The binder covered a largely loop-built patch of an SRPBCC domain-containing protein from Nakamurella sp. PAMC28650. The patch ran from an aspartate at the end of a strand, through a loop bearing a tryptophan, polar side chains and valines, to a short helix and the loop beyond it. All structures and binding outcomes here were computed, and none was tested by experiment.

Target sequence: MVVTETVGASAATLFAVLTDPRRHVEIDGSGMLQADVTSRPISGVGQVFTMAMRYPSLGDYRTENHVLEFEPDRRIVWTTAREGRPPAGVQWGWTLEAVGPQETRVVHSYDWSNVVDPAVLARVSFPRVSAADLQTSVQHLAAAAGA

Starting binder, a 94-residue minibinder: MSEVDRFIEALEEEVRKELPPEDAEKAVKAMKSLTPEERRVLFAQASNKPEKVPQKARVSLAKKWAEYLDGSETPTRIVRIAKRYVRREGLKFQ

Each trial was made on the baseline, the best design up to that point, and compared with it.

Trial 1 made Glu51→Arg + Ala62→His, and the complex was predicted to be far looser than the baseline's. The binder's loop residue Glu51 had rested on target Trp112, and Ala62 in helix 4 on target Pro118. The variant could not be placed reliably. Charge reversal at one site or crowding at the other might have been responsible.

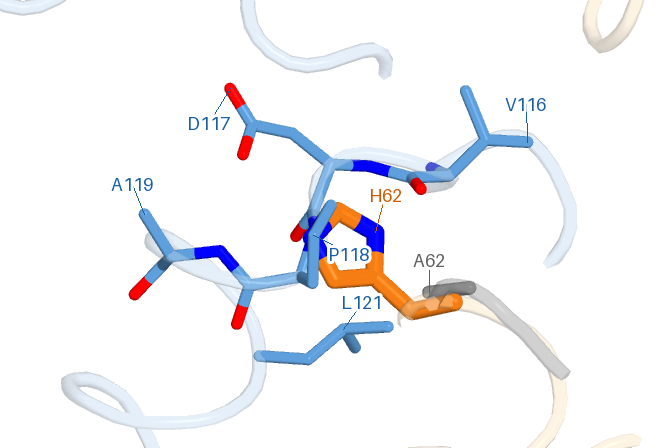
Ala62→His near target Pro118 and Leu121, overlaid on the earlier pose, with the old side chain gray, the new one orange and target residues blue. Throughout, dashed lines are the polar contacts of just the one model drawn; the discussion ignores those that don't recur across predictions.

Trial 2 introduced Lys83→Glu, and what followed was a steep decline in predicted binding. From helix 5, the lysine had formed a salt bridge with target Asp111 and hydrogen bonds to Ser113 and Asn114. No dependable pose emerged, plausibly because an attraction to Asp111 had become a repulsion between acids.

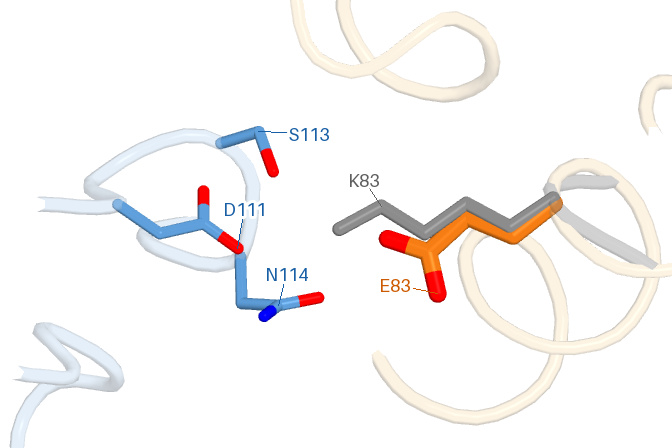
Lys83→Glu, overlaid on the earlier pose, beside target Asp111, Ser113 and Asn114.

Trial 3 was Val59→Ile, which was predicted to bind better than the baseline. Both side chains leaned from helix 4 onto target Leu121. Isoleucine keeps valine's branched, nonpolar shape and adds a carbon, so it may have filled the same contact more fully. Ile59 entered the baseline.

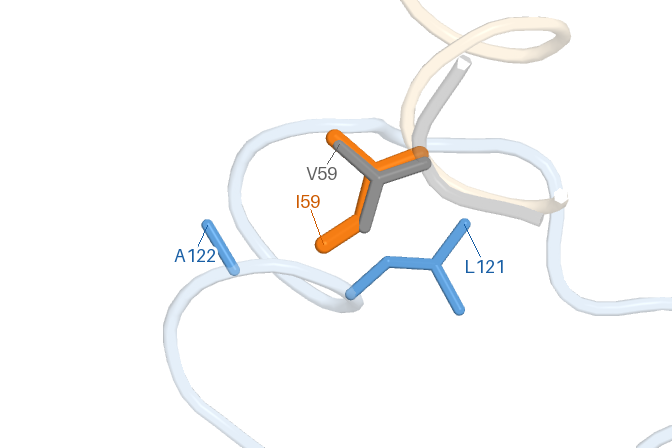
Val59→Ile beside target Leu121 and Ala122.

In trial 4, the Ala44→Leu form performed far worse than the baseline in the calculations. The alanine, in helix 3, had no lasting contact with the target, yet the variant's placement became uncertain. The contacts did not explain this, though the extra bulk might have disturbed the binder's own structure.

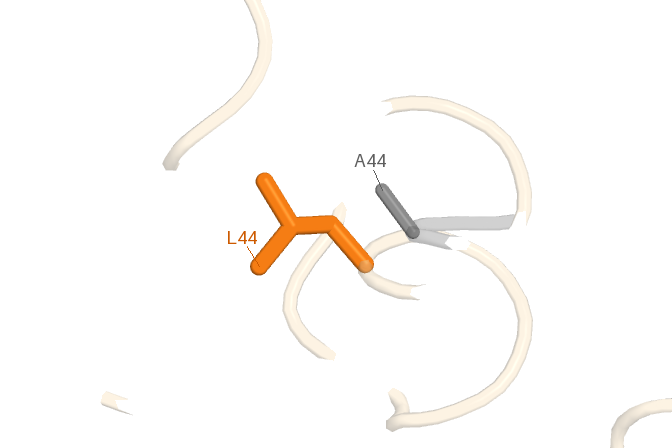
Ala44→Leu, with no target residue near enough to draw.

In trial 5, adding Glu51→Tyr to the binder was expected to make binding much weaker. Tyrosine lay against target Trp112 just as glutamate had, so no lost contact accounted for the drop. Pairing an aromatic ring with tryptophan is often attractive, but here the acid's charge or flexibility may have mattered more.

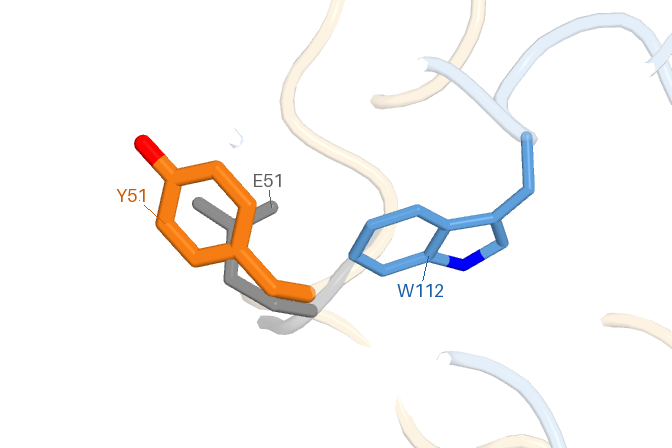
Glu51→Tyr against target Trp112.

For trial 6, modeling suggested that upon Gln55→Glu + Pro75→Leu the binder lost a great deal of affinity. Gln55 in helix 4 had hydrogen-bonded to the target backbone at Leu121 and Val124, while Pro75 in helix 5 had sat on Val116. The variant found no reliable pose. Unlike glutamine, charged glutamate cannot donate hydrogen bonds to backbone carbonyls, but losing the rigid proline could also have hurt.

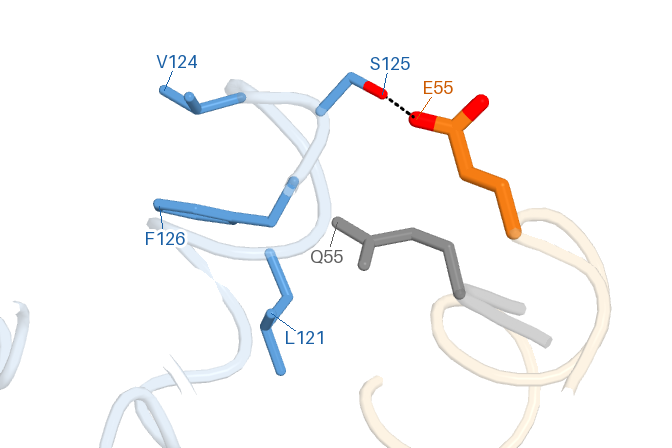
Gln55→Glu near target Leu121, Val124, Ser125 and Phe126.

Trial 7 combined Ile59→Ser + Ala62→Gly, giving a complex computed to be much looser than the baseline's. The original residues had covered target Leu121 and Pro118, and the variant's position was left unresolved. Both replacements removed nonpolar surface, and glycine also tends to destabilize helices, so either could have undermined helix 4's fit.

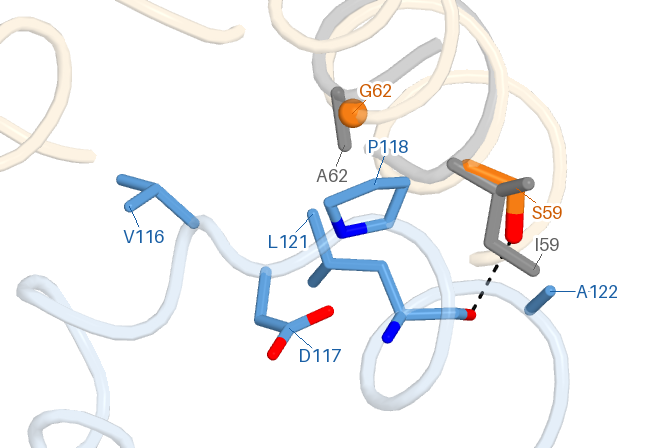
Ile59→Ser + Ala62→Gly facing target Pro118, Leu121 and Ala122.

Trial 8 introduced Asn48→Arg + Ser72→Thr, and the result was an improvement in predicted binding. Loop residue 48 exchanged a hydrogen bond to target Ser113 for a salt bridge with Asp111, a partner suited to arginine's reach and positive charge. In helix 5, Ser72 had made no persistent contact, whereas threonine, with its added methyl group, met target Val116 and Asp117. Either could have supplied the gain, and both were carried forward.

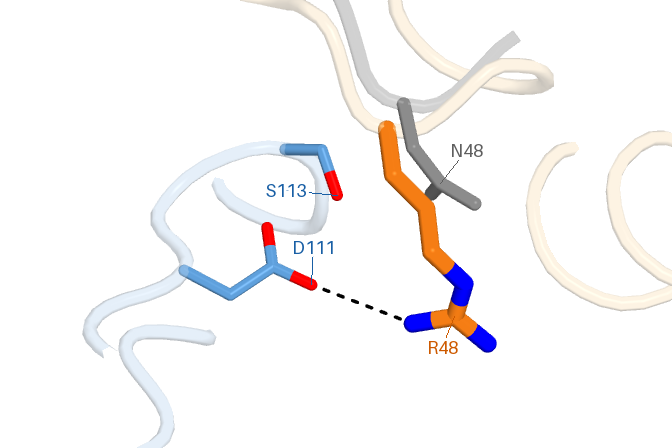
Asn48→Arg beside target Asp111 and Ser113.

Trial 9, Gln45→Lys, was predicted to bind far worse than the baseline. From helix 3, the glutamine had hydrogen-bonded to the backbone of target Ser113. With lysine, no trustworthy arrangement was found. This close approach to the target loop may have suited a neutral amide better than a longer, charged side chain.

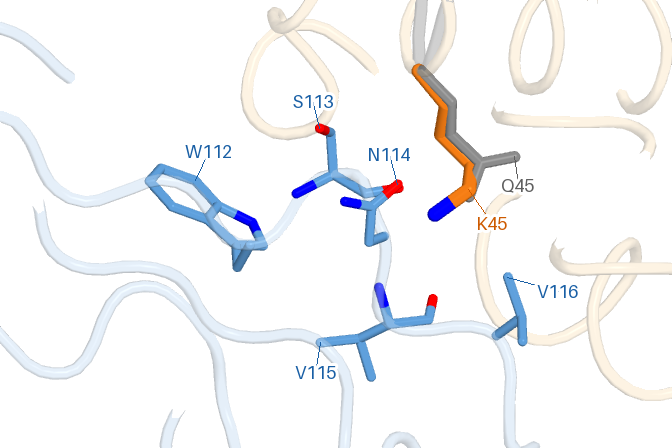
Gln45→Lys, overlaid on the earlier pose, along the target loop from Trp112 to Val116.

In trial 10, the modeled Lys26→Arg form performed much worse against the target than the baseline. Neither residue at this helix 2 position kept in touch with the target, but the binder's Thr72 lost its contacts with Val116 and Asp117. The effect appeared indirect, and why so conservative a replacement caused it was unclear.

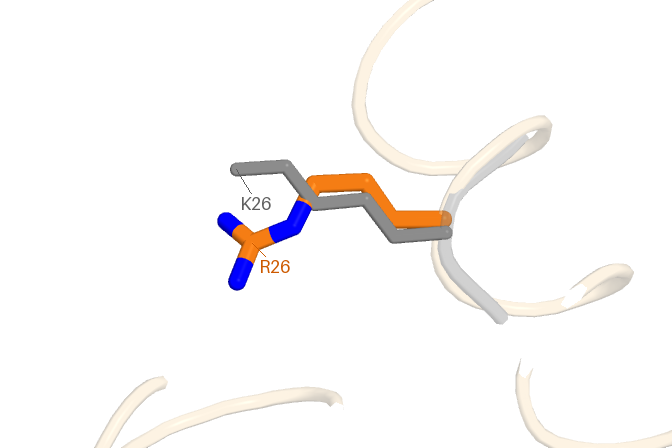
Lys26→Arg, with the old binder overlaid on the new pose and no target residue within drawing range.

In trial 11, adding Pro50→Phe was expected to weaken binding. The loop proline had nestled against target Trp112 and Ser113, while phenylalanine kept only Trp112. Elsewhere, the binder's Gln45 gained a hydrogen bond to the Val115 backbone, Ile59 reached Ala122 and Lys63 reached Pro118. However, Glu51 left Trp112, and the binder's Arg58 lost its hydrogen bonds to the backbone of Trp112 and Val115. The large ring seemed to have rearranged an interface that compact proline fitted better.

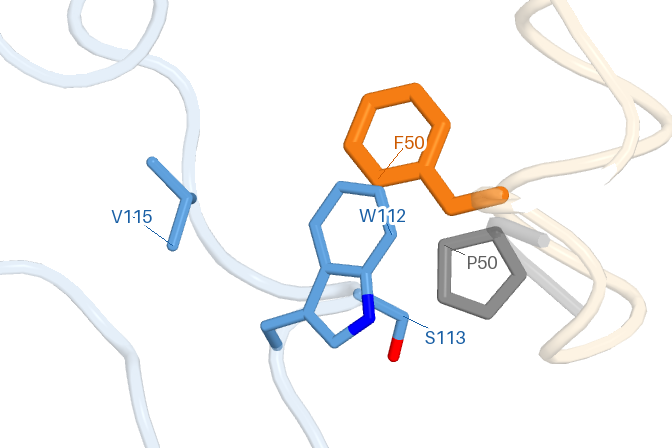
Pro50→Phe near target Trp112, Ser113 and Val115.

For trial 12, modeling indicated that Gln55→Arg + Ile59→Val cost the binder much of its affinity. Gln55's backbone hydrogen bonds and Ile59's contact with target Leu121 gave way to an uncertain pose. Valine had been compatible with a defined complex in the starting design, which cast more suspicion on the long, charged arginine, although the reversion probably contributed.

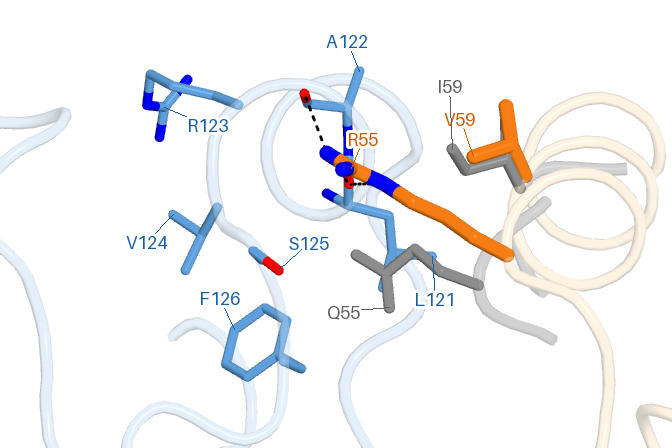
Gln55→Arg + Ile59→Val along the target stretch from Leu121 to Phe126.

Trial 13 made Arg58→Leu + Thr76→Ile, and the complex was predicted to be tighter than the baseline's. In helix 4, leucine gave up arginine's hydrogen bonds to the backbone of target Trp112 and Val115 but stayed against Leu121. In helix 5, isoleucine settled onto Val116, which threonine had only grazed. The binder's Gln55 also gained contact with Ser125 and a hydrogen bond to the Phe126 backbone. Better nonpolar matching may have outweighed the lost bonds, though the replacements were not separated. Both joined the baseline.

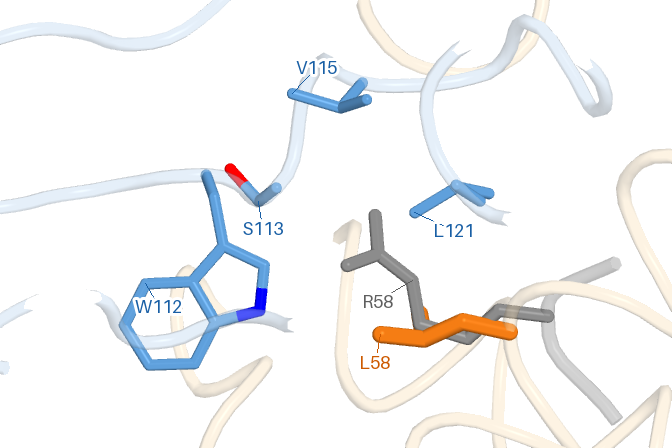
Arg58→Leu among target Trp112, Val115 and Leu121.

Trial 14 introduced Leu58→His + Lys83→Glu, bringing a sharp fall in computed binding. Histidine touched target Trp112 as well as Leu121. Glu83 kept lysine's hydrogen bond to Asn114 but lost the one to Ser113. The binder's Ile76 reached Asn114, while Thr72 came away from Val116 and Asp117. Lys83 no longer bridged to Asp111 in this baseline, but an acid nearby may still have been unfavorable, as trial 2 suggested. Histidine's share remained unknown.

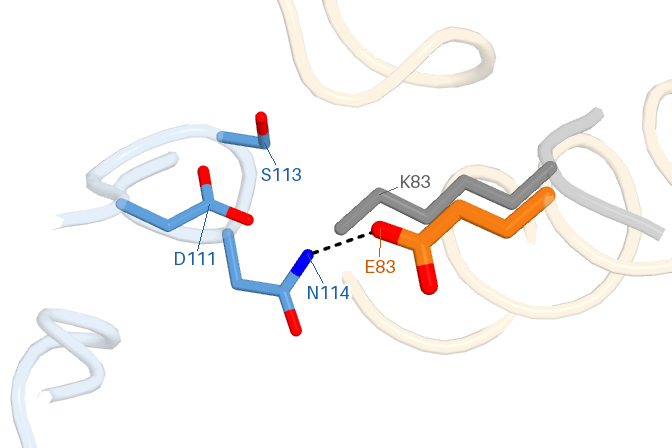
Lys83→Glu near target Asp111, Ser113 and Asn114.

Trial 15, Gln55→Glu + Trp65→Phe, was expected to bind much worse than the baseline. Gln55 had engaged target Leu121, Val124, Ser125 and Phe126, which glutamate merely brushed. The binder shifted, losing the close contacts of Gln45 with Ser113, Leu58 with Leu121 and Thr72 with Val116. Position 65 in helix 4 made no regular target contact either way. Loss of the amide donor fitted both this result and trial 6, but shrinking the tryptophan could also have altered the fold.

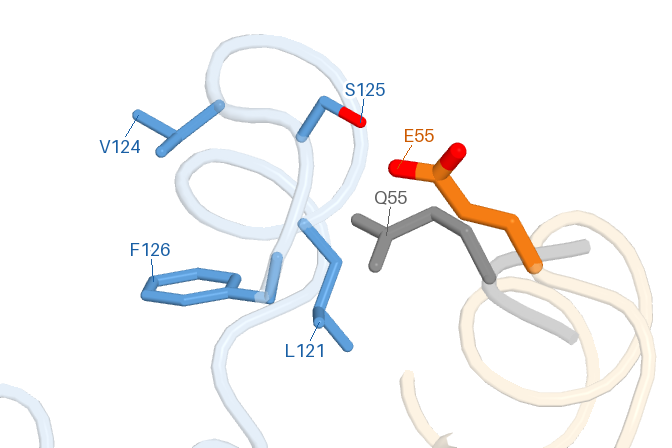
Gln55→Glu beside target Leu121, Val124, Ser125 and Phe126.

In trial 16, the Gln45→Leu + Arg48→Asn form performed far below the baseline in the predictions. Leucine still lay on target Ser113, but its nonpolar side chain could not replace glutamine's hydrogen bond to the backbone. Asparagine lost the salt bridge and only skimmed Asp111 and Ser113. Polar anchoring thus fell away at both positions, a likely cause of the decline.

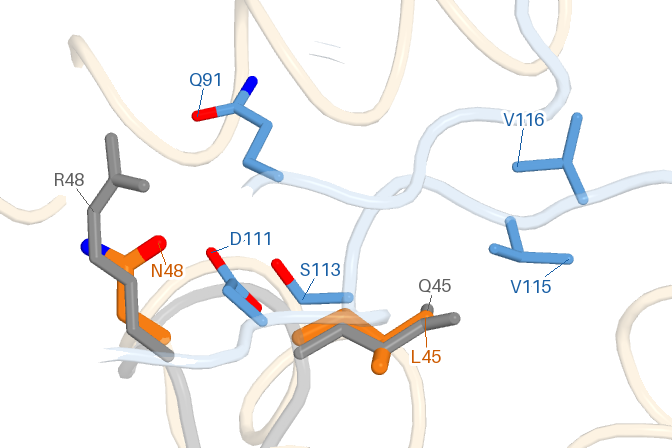
Gln45→Leu + Arg48→Asn near target Asp111, Ser113 and Val115.

In trial 17, adding Arg48→Gln + Glu51→Leu was predicted to make binding far weaker. Arg48 had paired with target Asp111, while Glu51 had rested on Trp112 and by now also hydrogen-bonded to the backbone of Met1. The variant could not be positioned with confidence. Neutral glutamine cannot form a salt bridge, nor leucine a side-chain hydrogen bond, so either loss might have mattered.

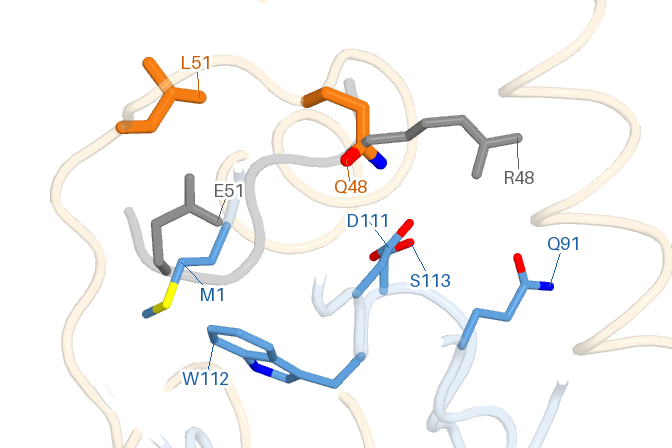
Arg48→Gln + Glu51→Leu, overlaid on the earlier pose, near target Met1, Asp111 and Trp112.

The best design overall came from trial 13 and carried Asn48→Arg + Arg58→Leu + Val59→Ile + Ser72→Thr + Thr76→Ile. It was predicted to bind far better than the starting binder, with a confidently modeled interface.

Final binder: MSEVDRFIEALEEEVRKELPPEDAEKAVKAMKSLTPEERRVLFAQASRKPEKVPQKALISLAKKWAEYLDGTETPIRIVRIAKRYVRREGLKFQ

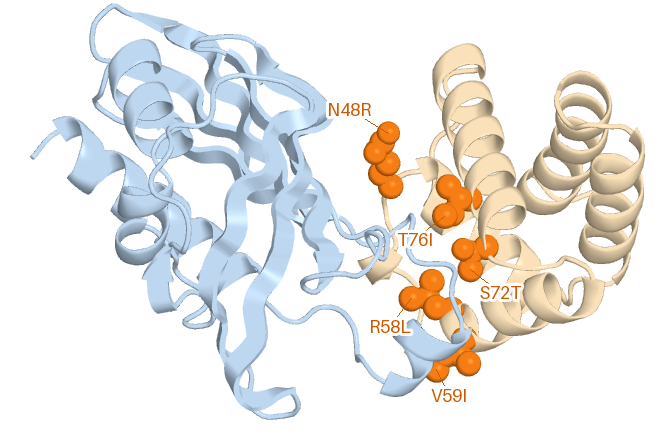
The whole final complex, with the target pale blue, the binder pale orange and side chains that differ from the start as orange spheres.

The predictions favored nonpolar cover for the target's helix and adjoining loop: binder Leu58 and Ile59 on Leu121, small Ala62 on Pro118, and Thr72, Pro75 and Ile76 around Val116. They favored neutral amides against the target backbone, with binder Gln45 at Ser113 and Gln55 at Leu121, Val124 and Phe126. Near target Asp111 they favored positive charge, with binder Arg48 forming the salt bridge and Lys83 hydrogen-bonding to Ser113 and Asn114. Beside target Trp112, compact Pro50 and acidic Glu51 were preferred.

The clearest things to avoid, each tested alone, were an acid at binder position 83, lysine at 45, the aromatic replacements tried at 50 and 51, and, away from the contacts, leucine at 44 and arginine at 26. Evidence from paired replacements also argued, less directly, against charge at 55, losing the charge at 48 and stripping nonpolar surface from 59 and 62.